Some epitopes ask one clear question. This one asks several at once, because lysines and acidic side chains sit close together, with tyrosines and greasy strand residues between them and a tight glycine-alanine turn at one edge. A binder has to satisfy charge, hydrogen bonding and shape within a few ångströms. The target is the GOLD domain-containing protein from Paenibacillus sp. MY03, and the binder is an antibody Fv with a heavy and a light chain. Every structure and every outcome here is computed, not measured in a lab.

Target: MLLMSGGAKNYFGELSFRKGETFKISVVSENDVELEIGILSITTEQVFSDIVKSGEGEFTITIPEAGEYRIYVSDKDEQSTNFVMKLSKAIEGPIV

Starting antibody, heavy then light: VH: QVQLVESGGGVVQPGGSLRLSCAASGFIFSNIDLHWVRQVPGKGLEWVAIIRLGSSNTYYADSVQGRFTISRDNSKKTLFLRMNSLRAEDTAVYYCAKIDVRTLGIAYWGQGTLVTVSS VL: DIQMTQSPSTLSASVGDRVTITCRASQGIYNDLAWYQQKPGKAPKLLIYKASSLESGVPSRFSGSGSGTEFTLTITSLQPEDFATYYCQQYNGKSTFGQGTKVEIK

This is the structural model for those sequences.
């Protein structure tokens, strides 16, 4: 469970995936804000994301290529909001 | 190879407007955060603005909020800074800058373009 | 906003010296700190990211340490090409830079 102030920060942690893994991010924010959530390939810089409206929702993806990824979250409506994320795979290293 | 080339600097009177451009190549332009950072000659670096990857979300330093607009044209791979209501303290070299996703540091900088605000 | 305070503002040293520059954040920033070198008339160059990781192509005489609120950049065996101004930058929130440290070679 991740409690963070969004807005100024896009990138949260780092994950290794194999091709074909299923990954899910569930999010709930304190405010009724629009969030873009997903993952970003460190190698290719490709983004796989979705828009979560009204501050609640989830993103699911089957990983298309093995490699290292960052969790991507963008707060669409405010410079700072608190949200809770639940991940179907533990992140490595500190939450940044 | 990542390249960033600023243009559009020049001399302008207080209260005037100017638009800076940054031509970019060597990366997926729409999928990365891009910054403007400025530096008064002989002084330190000051962060100015960011445009977030894949979207139009923008954030500004308090000193320029409401006067400057960062934007990008993904089809032309060009970042812009529109500067309105210019003041003497806006005189600076303006850098276009890109992060590296692996490091999250600002690894790529343009050569800078000088903006001079004087009467 | 998170303030970054660098010290010293100016530092004079000789070739071969060990130089240490410090940076303090007004609140915890984990290791979301970078160091830049800037020579006159040039754009800044990234040296260190994540407080202690060396950017590719940067000489090993540069190193960074610290976490939380206190950070240092160390140059072992200062070289003539290290005459420059050095900046720390936090990227935990809206980016902010320290005011800079000018390293002058005697």
């Amino acid at each position: 469970m991740l409690l963070m102030s969004g807005g100024a920060k896009n990138y949260f942690g780092e994950l290794s995936f194999r091709k074909g893994e299923t990954f899910k991010i569930s999010v709930v924010s304190e405010n009724d804000v629009e969030l873009e959530i997903g993952i970003l390939s460190i190698t290719t810089e490709q983004v796989f994301s979705d828009i979560v409206k009204s501050g609640e929702g989830e993103f699911t993806i089957t990983i298309p290529e093995a490699g290292e990824y960052r969790i991507y979250v963008s707060d669409k409506d405010e410079q700072s909001t608190n949200f809770v994320m639940k991940l179907s795979k533990a992140i490595e290293g500190p939450i940044v | 190879q990542v390249q960033l080339v600023e243009s559009g600097g020049g001399v302008v009177q207080p209260g005037g407007s100017l638009r800076l451009s940054c031509a970019a190549s060597g990366f997926i332009f729409s999928n990365i955060d891009l910054h403007w950072v400025r530096q008064v000659p002989g002084k330190g670096l000051e962060w100015v603005a960011i445009i977030r990857l894949g979207s139009s979300n923008t954030y500004y330093a308090d000193s320029v909020q409401g006067r400057f607009t960062i934007s990008r044209d993904n089809s032309k791979k060009t970042l812009f800074l529109r500067m309105n209501s210019l003041r003497a303290e806006d005189t600076a070299v303006y850098y276009c800058a890109k992060i590296d996703v692996r490091t999250l540091g600002i690894a790529y900088w343009g050569q800078g373009t000088l903006v001079t605000v004087s009467s | 906003d998170i303030q970054m305070t660098q010290s010293p503002s100016t530092l004079s040293a000789s070739v071969g010296d060990r130089v240490t520059i410090t940076c303090r954040a007004s609140q915890g920033i984990y290791n979301d700190l970078a160091w830049y070198q800037q020579k006159p008339g040039k754009a800044p160059k990234l040296l260190i990211y994540k407080a202690s990781s060396l950017e590719s192509g940067v000489p090993s005489r540069f190193s960074g340490s610290g976490s939380g609120t206190e950070f240092t950049l160390t140059i072992t065996s200062l070289q003539p090409e290290d005459f420059a101004t050095y900046y720390c930058q936090q990227y935990n929130g809206k980016s902010t830079f320290g005011q800079g440290t000018k390293v002058e070679i005697k």

Numbering runs sequentially along each chain, not by an antibody scheme. Each mutant is built on the current lead, which at first is the starting antibody.

Heavy N31, in CDR-H1, hydrogen-bonds to the backbone of the target's E45 and rests against its V47. Kindly say what you would expect heavy N31V to do to the strength of binding, if anything.

Prediction: it probably weakens it. The model doesn't place V31 with confidence, so its new contacts are unknown. Valine's side chain can't hydrogen-bond, which likely costs the link to E45. The current lead stays.

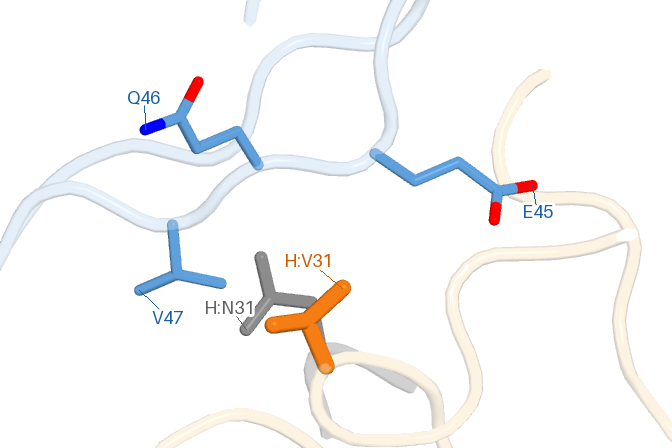
Heavy N31V, with the old side chain in gray, the new one in orange and the target's E45, Q46 and V47 in blue. In every panel, a dashed line is a polar contact in that particular model; the discussion ignores those that don't recur across predictions.

Light D32, in CDR-L1, forms a salt bridge with the target's K9 and also touches V96. Does binding survive light D32G intact?

Prediction: no, it weakens. G32 only grazes V96, and the salt bridge is gone. Glycine has no charge to offer a lysine, which is the likely reason. D32 stays in the lead.

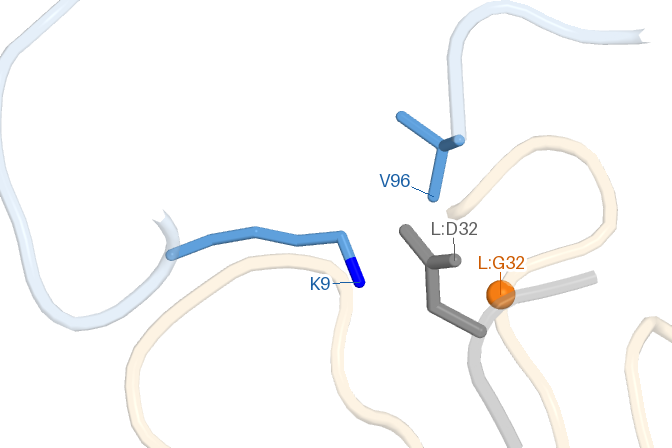
Light D32G beside the target's K9 and V96.

Three CDR-H2 mutations come together: heavy L53K + S55G + Y59N. L53 packs against the target's Y11 and Y72 and makes a backbone hydrogen bond to Y72. S55 leans on K76, and Y59 packs on G7 and hydrogen-bonds to its backbone. Is this mutant an improvement over the current lead?

Prediction: no, it's a step backward. K53 gains a salt bridge with the target's E36, but G55 and N59 have no steady contact. The new charge pair apparently doesn't repay those losses, though the trio can't be split into individual shares. The lead is unchanged.

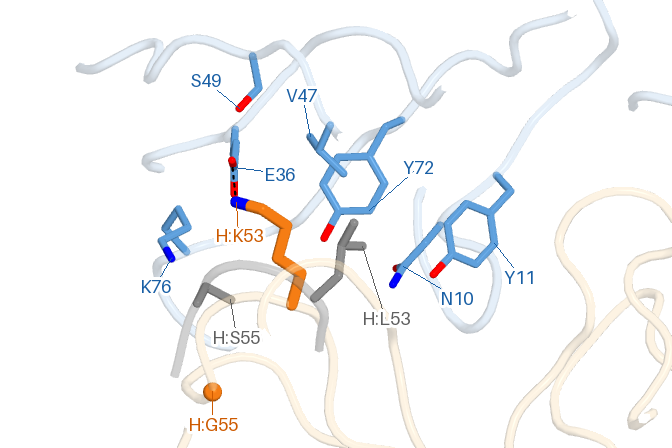
Heavy L53K and S55G, near the target's Y11, E36, V47, Y72 and K76.

Back to heavy N31, with its hydrogen bond to the backbone of the target's E45 and its packing on V47. Is heavy N31Y likely to make the binder stickier toward the target?

Prediction: no, it is likely much less sticky. Y31 has no reliable modelled position, so the contacts can't explain the drop. Tyrosine is far larger than asparagine, and a poor fit is a fair guess. N31 remains.

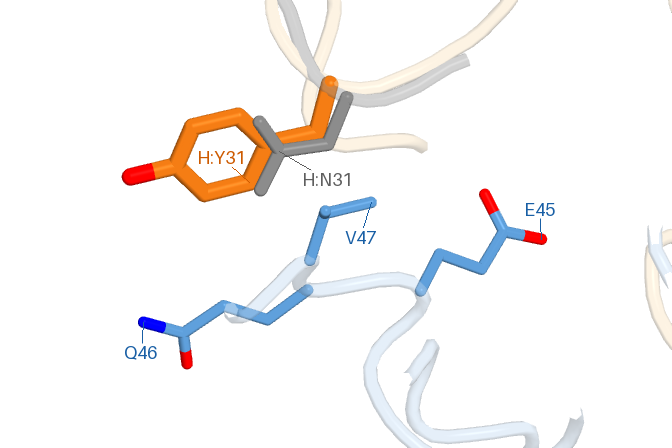
Heavy N31Y facing the target's E45, Q46 and V47.

Heavy L53 still packs on the target's Y11 and Y72, with its backbone bonded to Y72. Is binding enhanced by the heavy L53F mutant?

Prediction: no, it is sharply diminished. The new ring's placement is uncertain. Phenylalanine is as greasy as leucine but bulkier, so size is the likelier problem. L53 is kept.

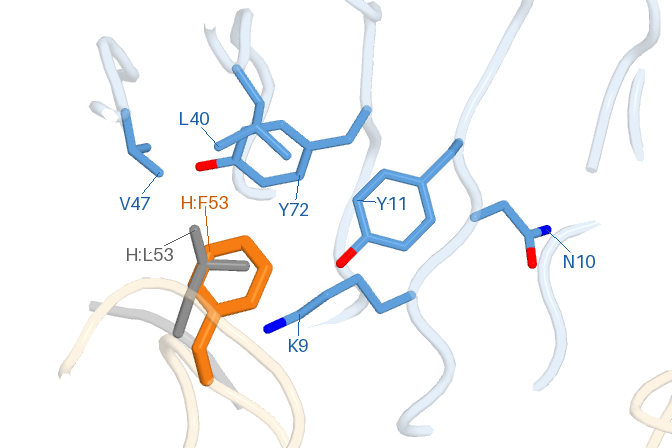
Heavy L53F with the target's N10, Y11, L40, V47 and Y72.

The next mutant is heavy G54I + N57G with light N31L. Heavy G54 just brushes the target's E36, and light N31 has no steady contact. Heavy N57 hydrogen-bonds to S74 and to the backbone of D75. What is the expected affinity change?

Prediction: a decrease. None of the three new residues is placed confidently. Glycine at heavy 57 has no side chain to replace the lost hydrogen bonds, which may contribute, but the three mutations are not separated. The lead holds.

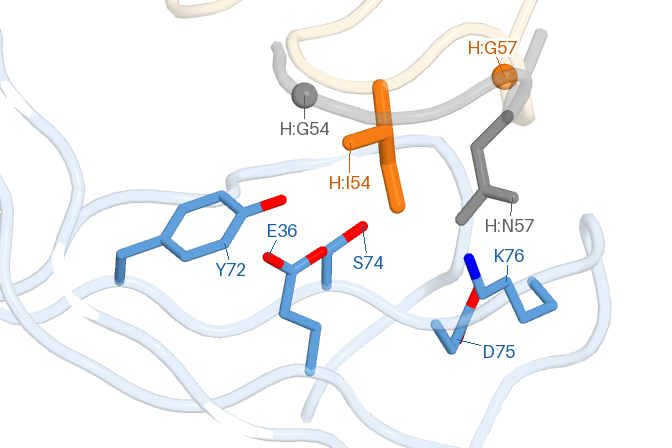
Heavy G54I and N57G around the target's E36, Y72, S74, D75 and K76.

Now heavy F27H + R52N + N57Y. F27 barely reaches the target's E45. R52 hydrogen-bonds to N10 and to the backbone of G7, and packs on A8 and N10. N57 holds S74 and the backbone of D75. What would you expect this mutant to do to binding, if anything?

Prediction: it probably weakens it a great deal. The new side chains are poorly resolved in the model. Asparagine is shorter than arginine and uncharged, so R52's contacts may be lost, but no single mutation can be blamed. Nothing is carried forward.

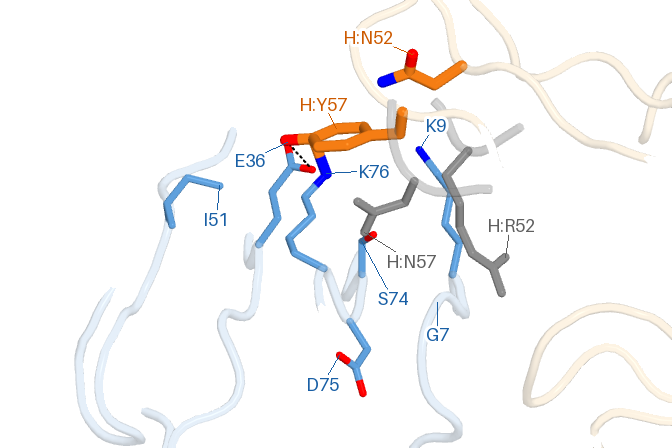
Heavy R52N and N57Y near the target's G7, K9, S74, D75 and K76.

Does binding survive heavy I32V + R52Y + L104I intact? I32 lightly touches the target's Y11 and E45, R52 keeps the G7, A8 and N10 contacts just described, and L104 packs on Y11 and R70.

Prediction: no, it weakens. Y52 still hydrogen-bonds to the backbones of G7 and A8 and packs on N10. V32 still grazes E45, while I104 trades R70 for V96 and heavy V101 loses I42. These modest swaps don't clearly explain the result. The lead stands.

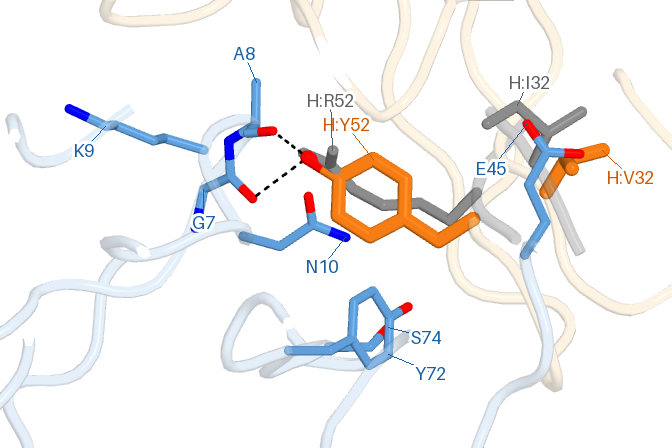
Heavy I32V and R52Y with the target's G7, A8, N10 and E45.

Light D32, paired with the target's K9 and touching V96, now becomes glutamate. Is the light D32E mutant an improvement over the current lead?

Prediction: no, it's on par. E32 keeps the salt bridge with K9 but no longer packs on V96. The negative charge seems to be what counts here. With no gain, D32 stays.

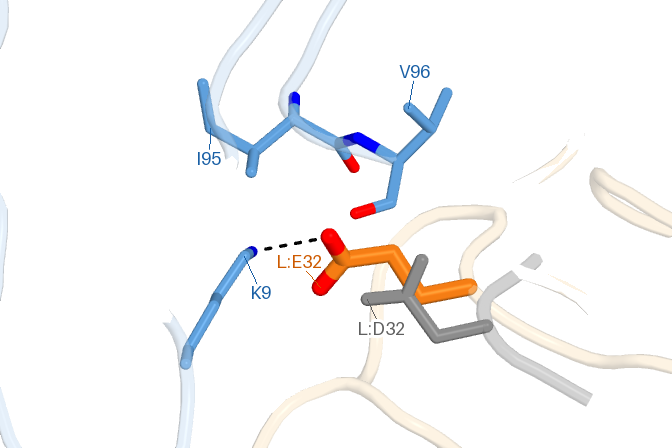
Light D32E with the target's K9, I95 and V96.

Next is heavy D33E + N57H + D100S. D33 hydrogen-bonds to the target's N10 and Y11 and packs on Y11. N57 bonds to S74 and the backbone of D75. D100, in CDR-H3, sits close to E45, acid against acid. Is this mutant likely to be stickier toward the target?

Prediction: yes, likely stickier. The pose shifts. E33 keeps Y11, H57 bonds to E34 and S74 and packs on S74, D75 and K76, and S55 picks up hydrogen bonds to E36. N31 loses its bond to E45. S100 removes a like-charge clash, a plausible help, though the three mutations are untested apart. All three join the current lead.

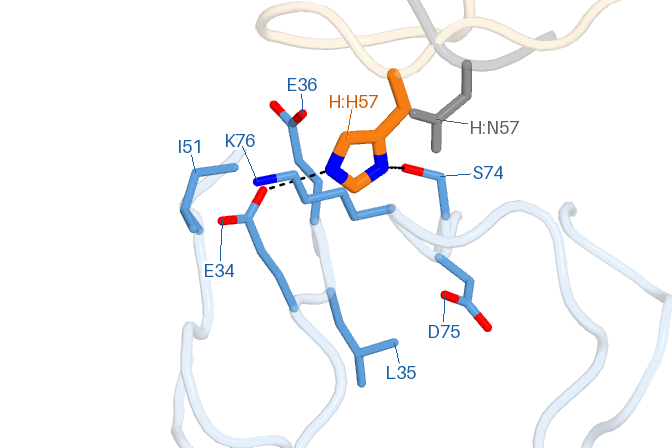
Heavy N57H among the target's E34, E36, S74, D75 and K76.

On this lead, Y59 hydrogen-bonds to the backbone of the target's D75 and packs on E78, I99 packs on Y11, and L104 on Y11 and R70. Is binding enhanced by heavy Y59P + I99P + L104F?

Prediction: no, it is diminished. F104 keeps both partners, but P59 has no steady contact and P99 hardly meets Y11. The bonds from S55 to E36 and from H57 to E34 also go. Proline's side chain can't hydrogen-bond, which fits the loss at 59. The lead is unchanged.

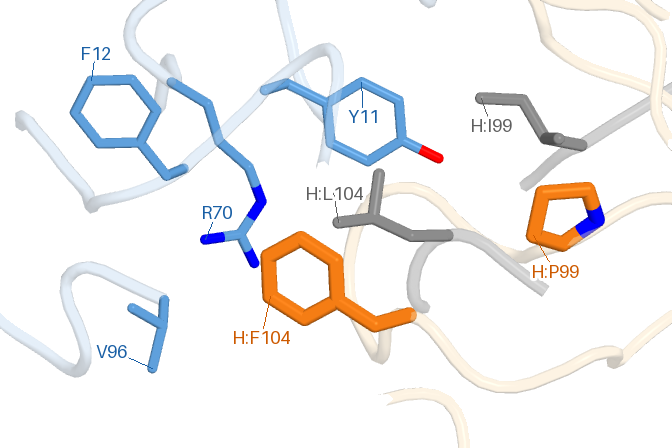
Heavy I99P and L104F with the target's Y11, F12, R70 and V96.

Heavy N31W + S55R + Y59T follows. N31 now packs on the target's V47, S55 bonds to E36 through both backbone and side chain, and Y59 holds D75 and E78. What is the expected affinity change?

Prediction: a decrease. W31 still packs on V47, and R55 keeps its backbone bond and packs on E36 and I51. T59 scarcely meets E78, perhaps because threonine is much smaller than tyrosine. E33's packing on Y11 and H57's bond to E34 disappear too. None of the three is kept.

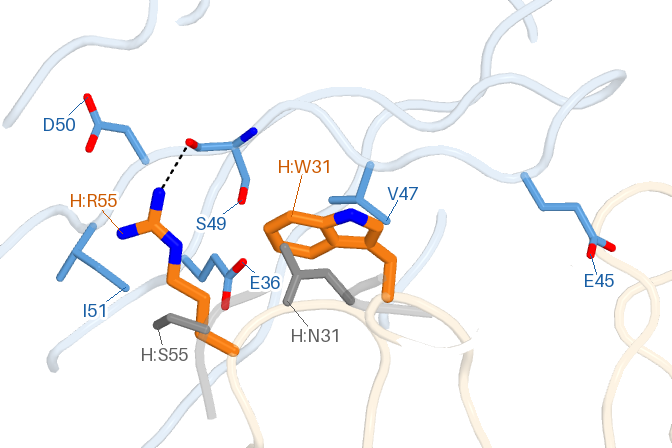
Heavy N31W and S55R near the target's E36, E45, V47 and I51.

Light D32G returns, this time on the newer lead, where D32 still makes its salt bridge with the target's K9. What would you expect it to do to binding, if anything?

Prediction: it probably weakens it. G32 only skims V96. Heavy R52 gains packing on A8, but heavy E33 stops packing on Y11 and H57 loses E34 and S74. The missing negative charge is again the simplest explanation. D32 stays.

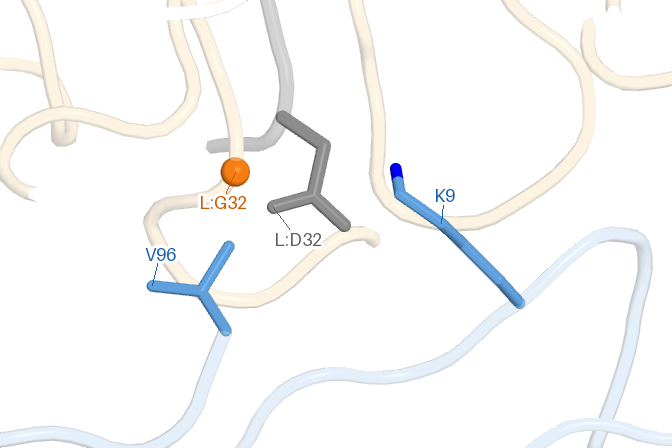
Light D32G on the newer lead, with the target's K9 and V96.

Does binding survive heavy S30T + N31Y + Y59F intact? S30 has no steady contact, N31 packs on the target's V47, and Y59 bonds to the backbone of D75 and packs on E78.

Prediction: no, it weakens. T30 still touches nothing and Y31 still packs on V47. F59 moves to K76 without the hydrogen bond, as expected for a ring lacking tyrosine's hydroxyl. E33 also loses its packing on Y11. The lead remains as it was.

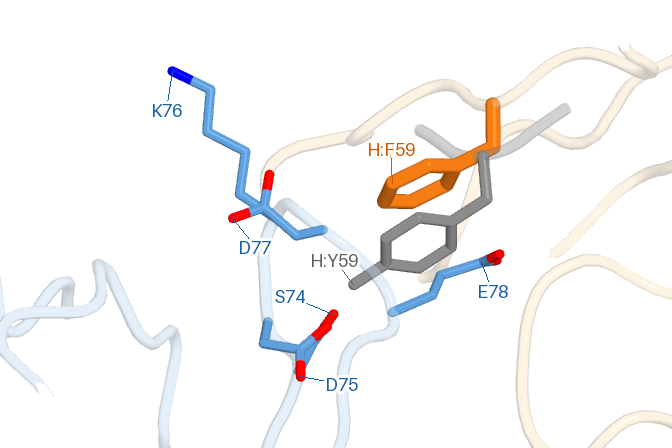
Heavy Y59F with the target's S74, D75, K76 and E78.

This mutant combines heavy L53S with light Y91N + N92G. L53 packs on the target's Y11, L40 and Y72. In CDR-L3, Y91 has no steady contact and N92 faintly touches A8 and K9. Is it an improvement over the current lead?

Prediction: yes, an improvement. S53 hydrogen-bonds to Y11, makes a backbone bond to Y72 and packs on V47 and Y72. Light G93 gains a backbone-to-backbone bond with A8, while N91 and G92 add little directly. Serine's small polar side chain may suit this spot, but the credit is shared. All three mutations are carried forward.

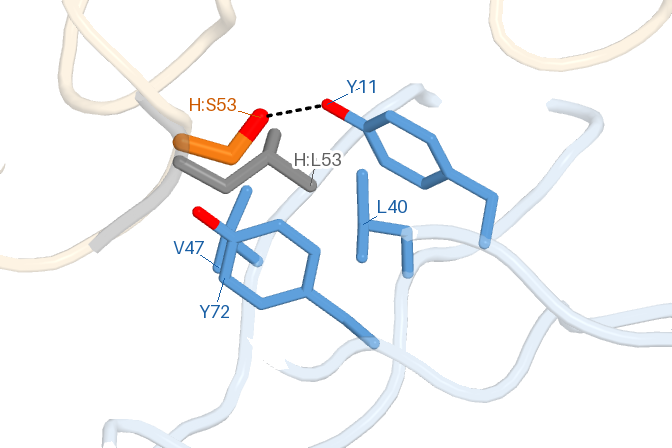
Heavy L53S with the target's Y11, L40, V47 and Y72.

Take heavy R52Y + S53R + T58I. R52 hydrogen-bonds to the target's N10, S53 has the contacts just listed, and T58 merely brushes E78. Is this mutant likely to be stickier?

Prediction: no, it is likely far less sticky. The pose shifts. R53 forms a salt bridge with E36 and packs on V47, Y52 packs on K9, and I58 finds nothing steady. S55, H57 and Y59 lose bonds to E36, S74 and D75. One charge pair seems a poor trade for that network. The lead is kept.

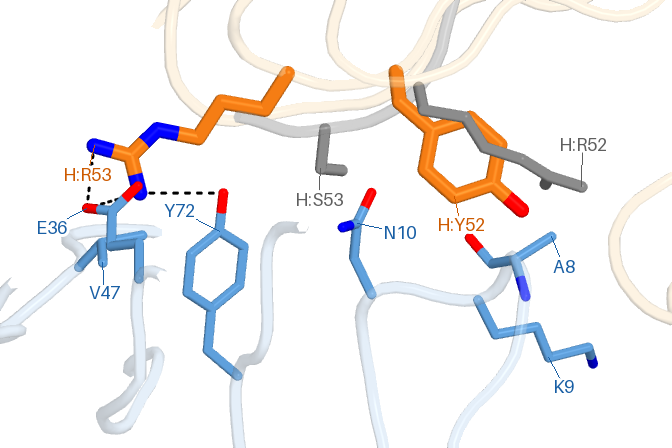
Heavy R52Y and S53R, with the old binder laid onto the new pose and the target's K9, N10, E36, V47 and Y72 shown.

Light G93 meets the target's A8 through backbone alone. Is binding enhanced by the light G93L mutant?

Prediction: yes, enhanced. L93 packs on A8, one greasy side chain against another, which is the likely benefit. The pose also shifts. Heavy I28 gains contact with E45 and N31 a backbone bond to Y11, while E33 and S53 lose bonds to Y11 and R52 loses N10. L93 joins the lead.

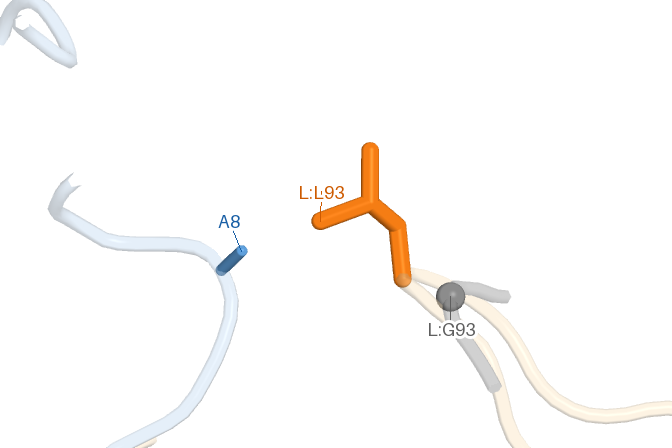
Light G93L at the target's A8, with the old binder laid onto the new pose.

That last mutant is the overall best. It carries heavy D33E, L53S, N57H and D100S with light Y91N, N92G and G93L, and is predicted to bind far better than the starting antibody.

Final antibody, heavy then light: VH: QVQLVESGGGVVQPGGSLRLSCAASGFIFSNIELHWVRQVPGKGLEWVAIIRSGSSHTYYADSVQGRFTISRDNSKKTLFLRMNSLRAEDTAVYYCAKISVRTLGIAYWGQGTLVTVSS VL: DIQMTQSPSTLSASVGDRVTITCRASQGIYNDLAWYQQKPGKAPKLLIYKASSLESGVPSRFSGSGSGTEFTLTITSLQPEDFATYYCQQNGLKSTFGQGTKVEIK

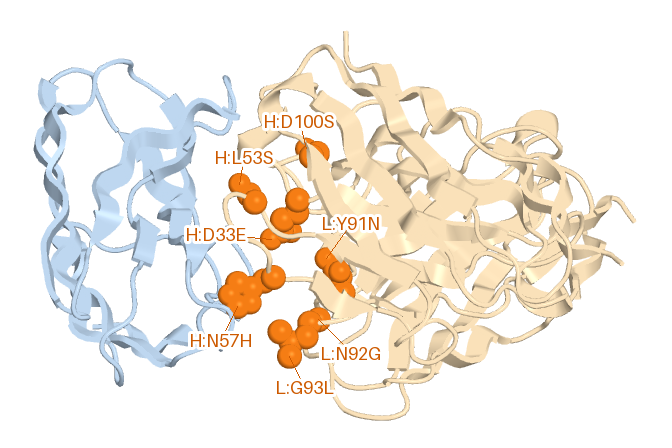
The whole final complex, target in pale blue and binder in pale orange, with side chains that differ from the start as orange spheres.

What do the predictions favor against this target? The clearest lesson is at light 32, which wants an acid facing the target's K9. Glutamate matches aspartate, and glycine loses on two different leads. Light 93 favors leucine on A8, also tested alone.

Heavy 31 favors asparagine. Valine and tyrosine each lose alone, and tryptophan loses in company. Heavy 53 seems to want something small and polar. Phenylalanine fails badly alone, serine arrives in a winning trio, and lysine and arginine lose in trios despite reaching E36.

The rest is more tentative, because those mutations always came in groups. Tyrosine at heavy 59 looks worth keeping, since asparagine, proline, threonine and phenylalanine all appear in losing mutants. So does arginine at heavy 52, where asparagine and tyrosine fare no better. Histidine at heavy 57 and an uncharged residue at heavy 100, near E45, both came with a gain.

In CDR-H3, K98 pairs with E45, while V101 and R102 cover L40, I42 and R70. None of these three was varied, so they are contacts to preserve rather than proven needs. Above all, avoid bulky rings at heavy 31 and 53, avoid removing the acid at light 32, and don't expect one new salt bridge to pay for a broken hydrogen-bond network.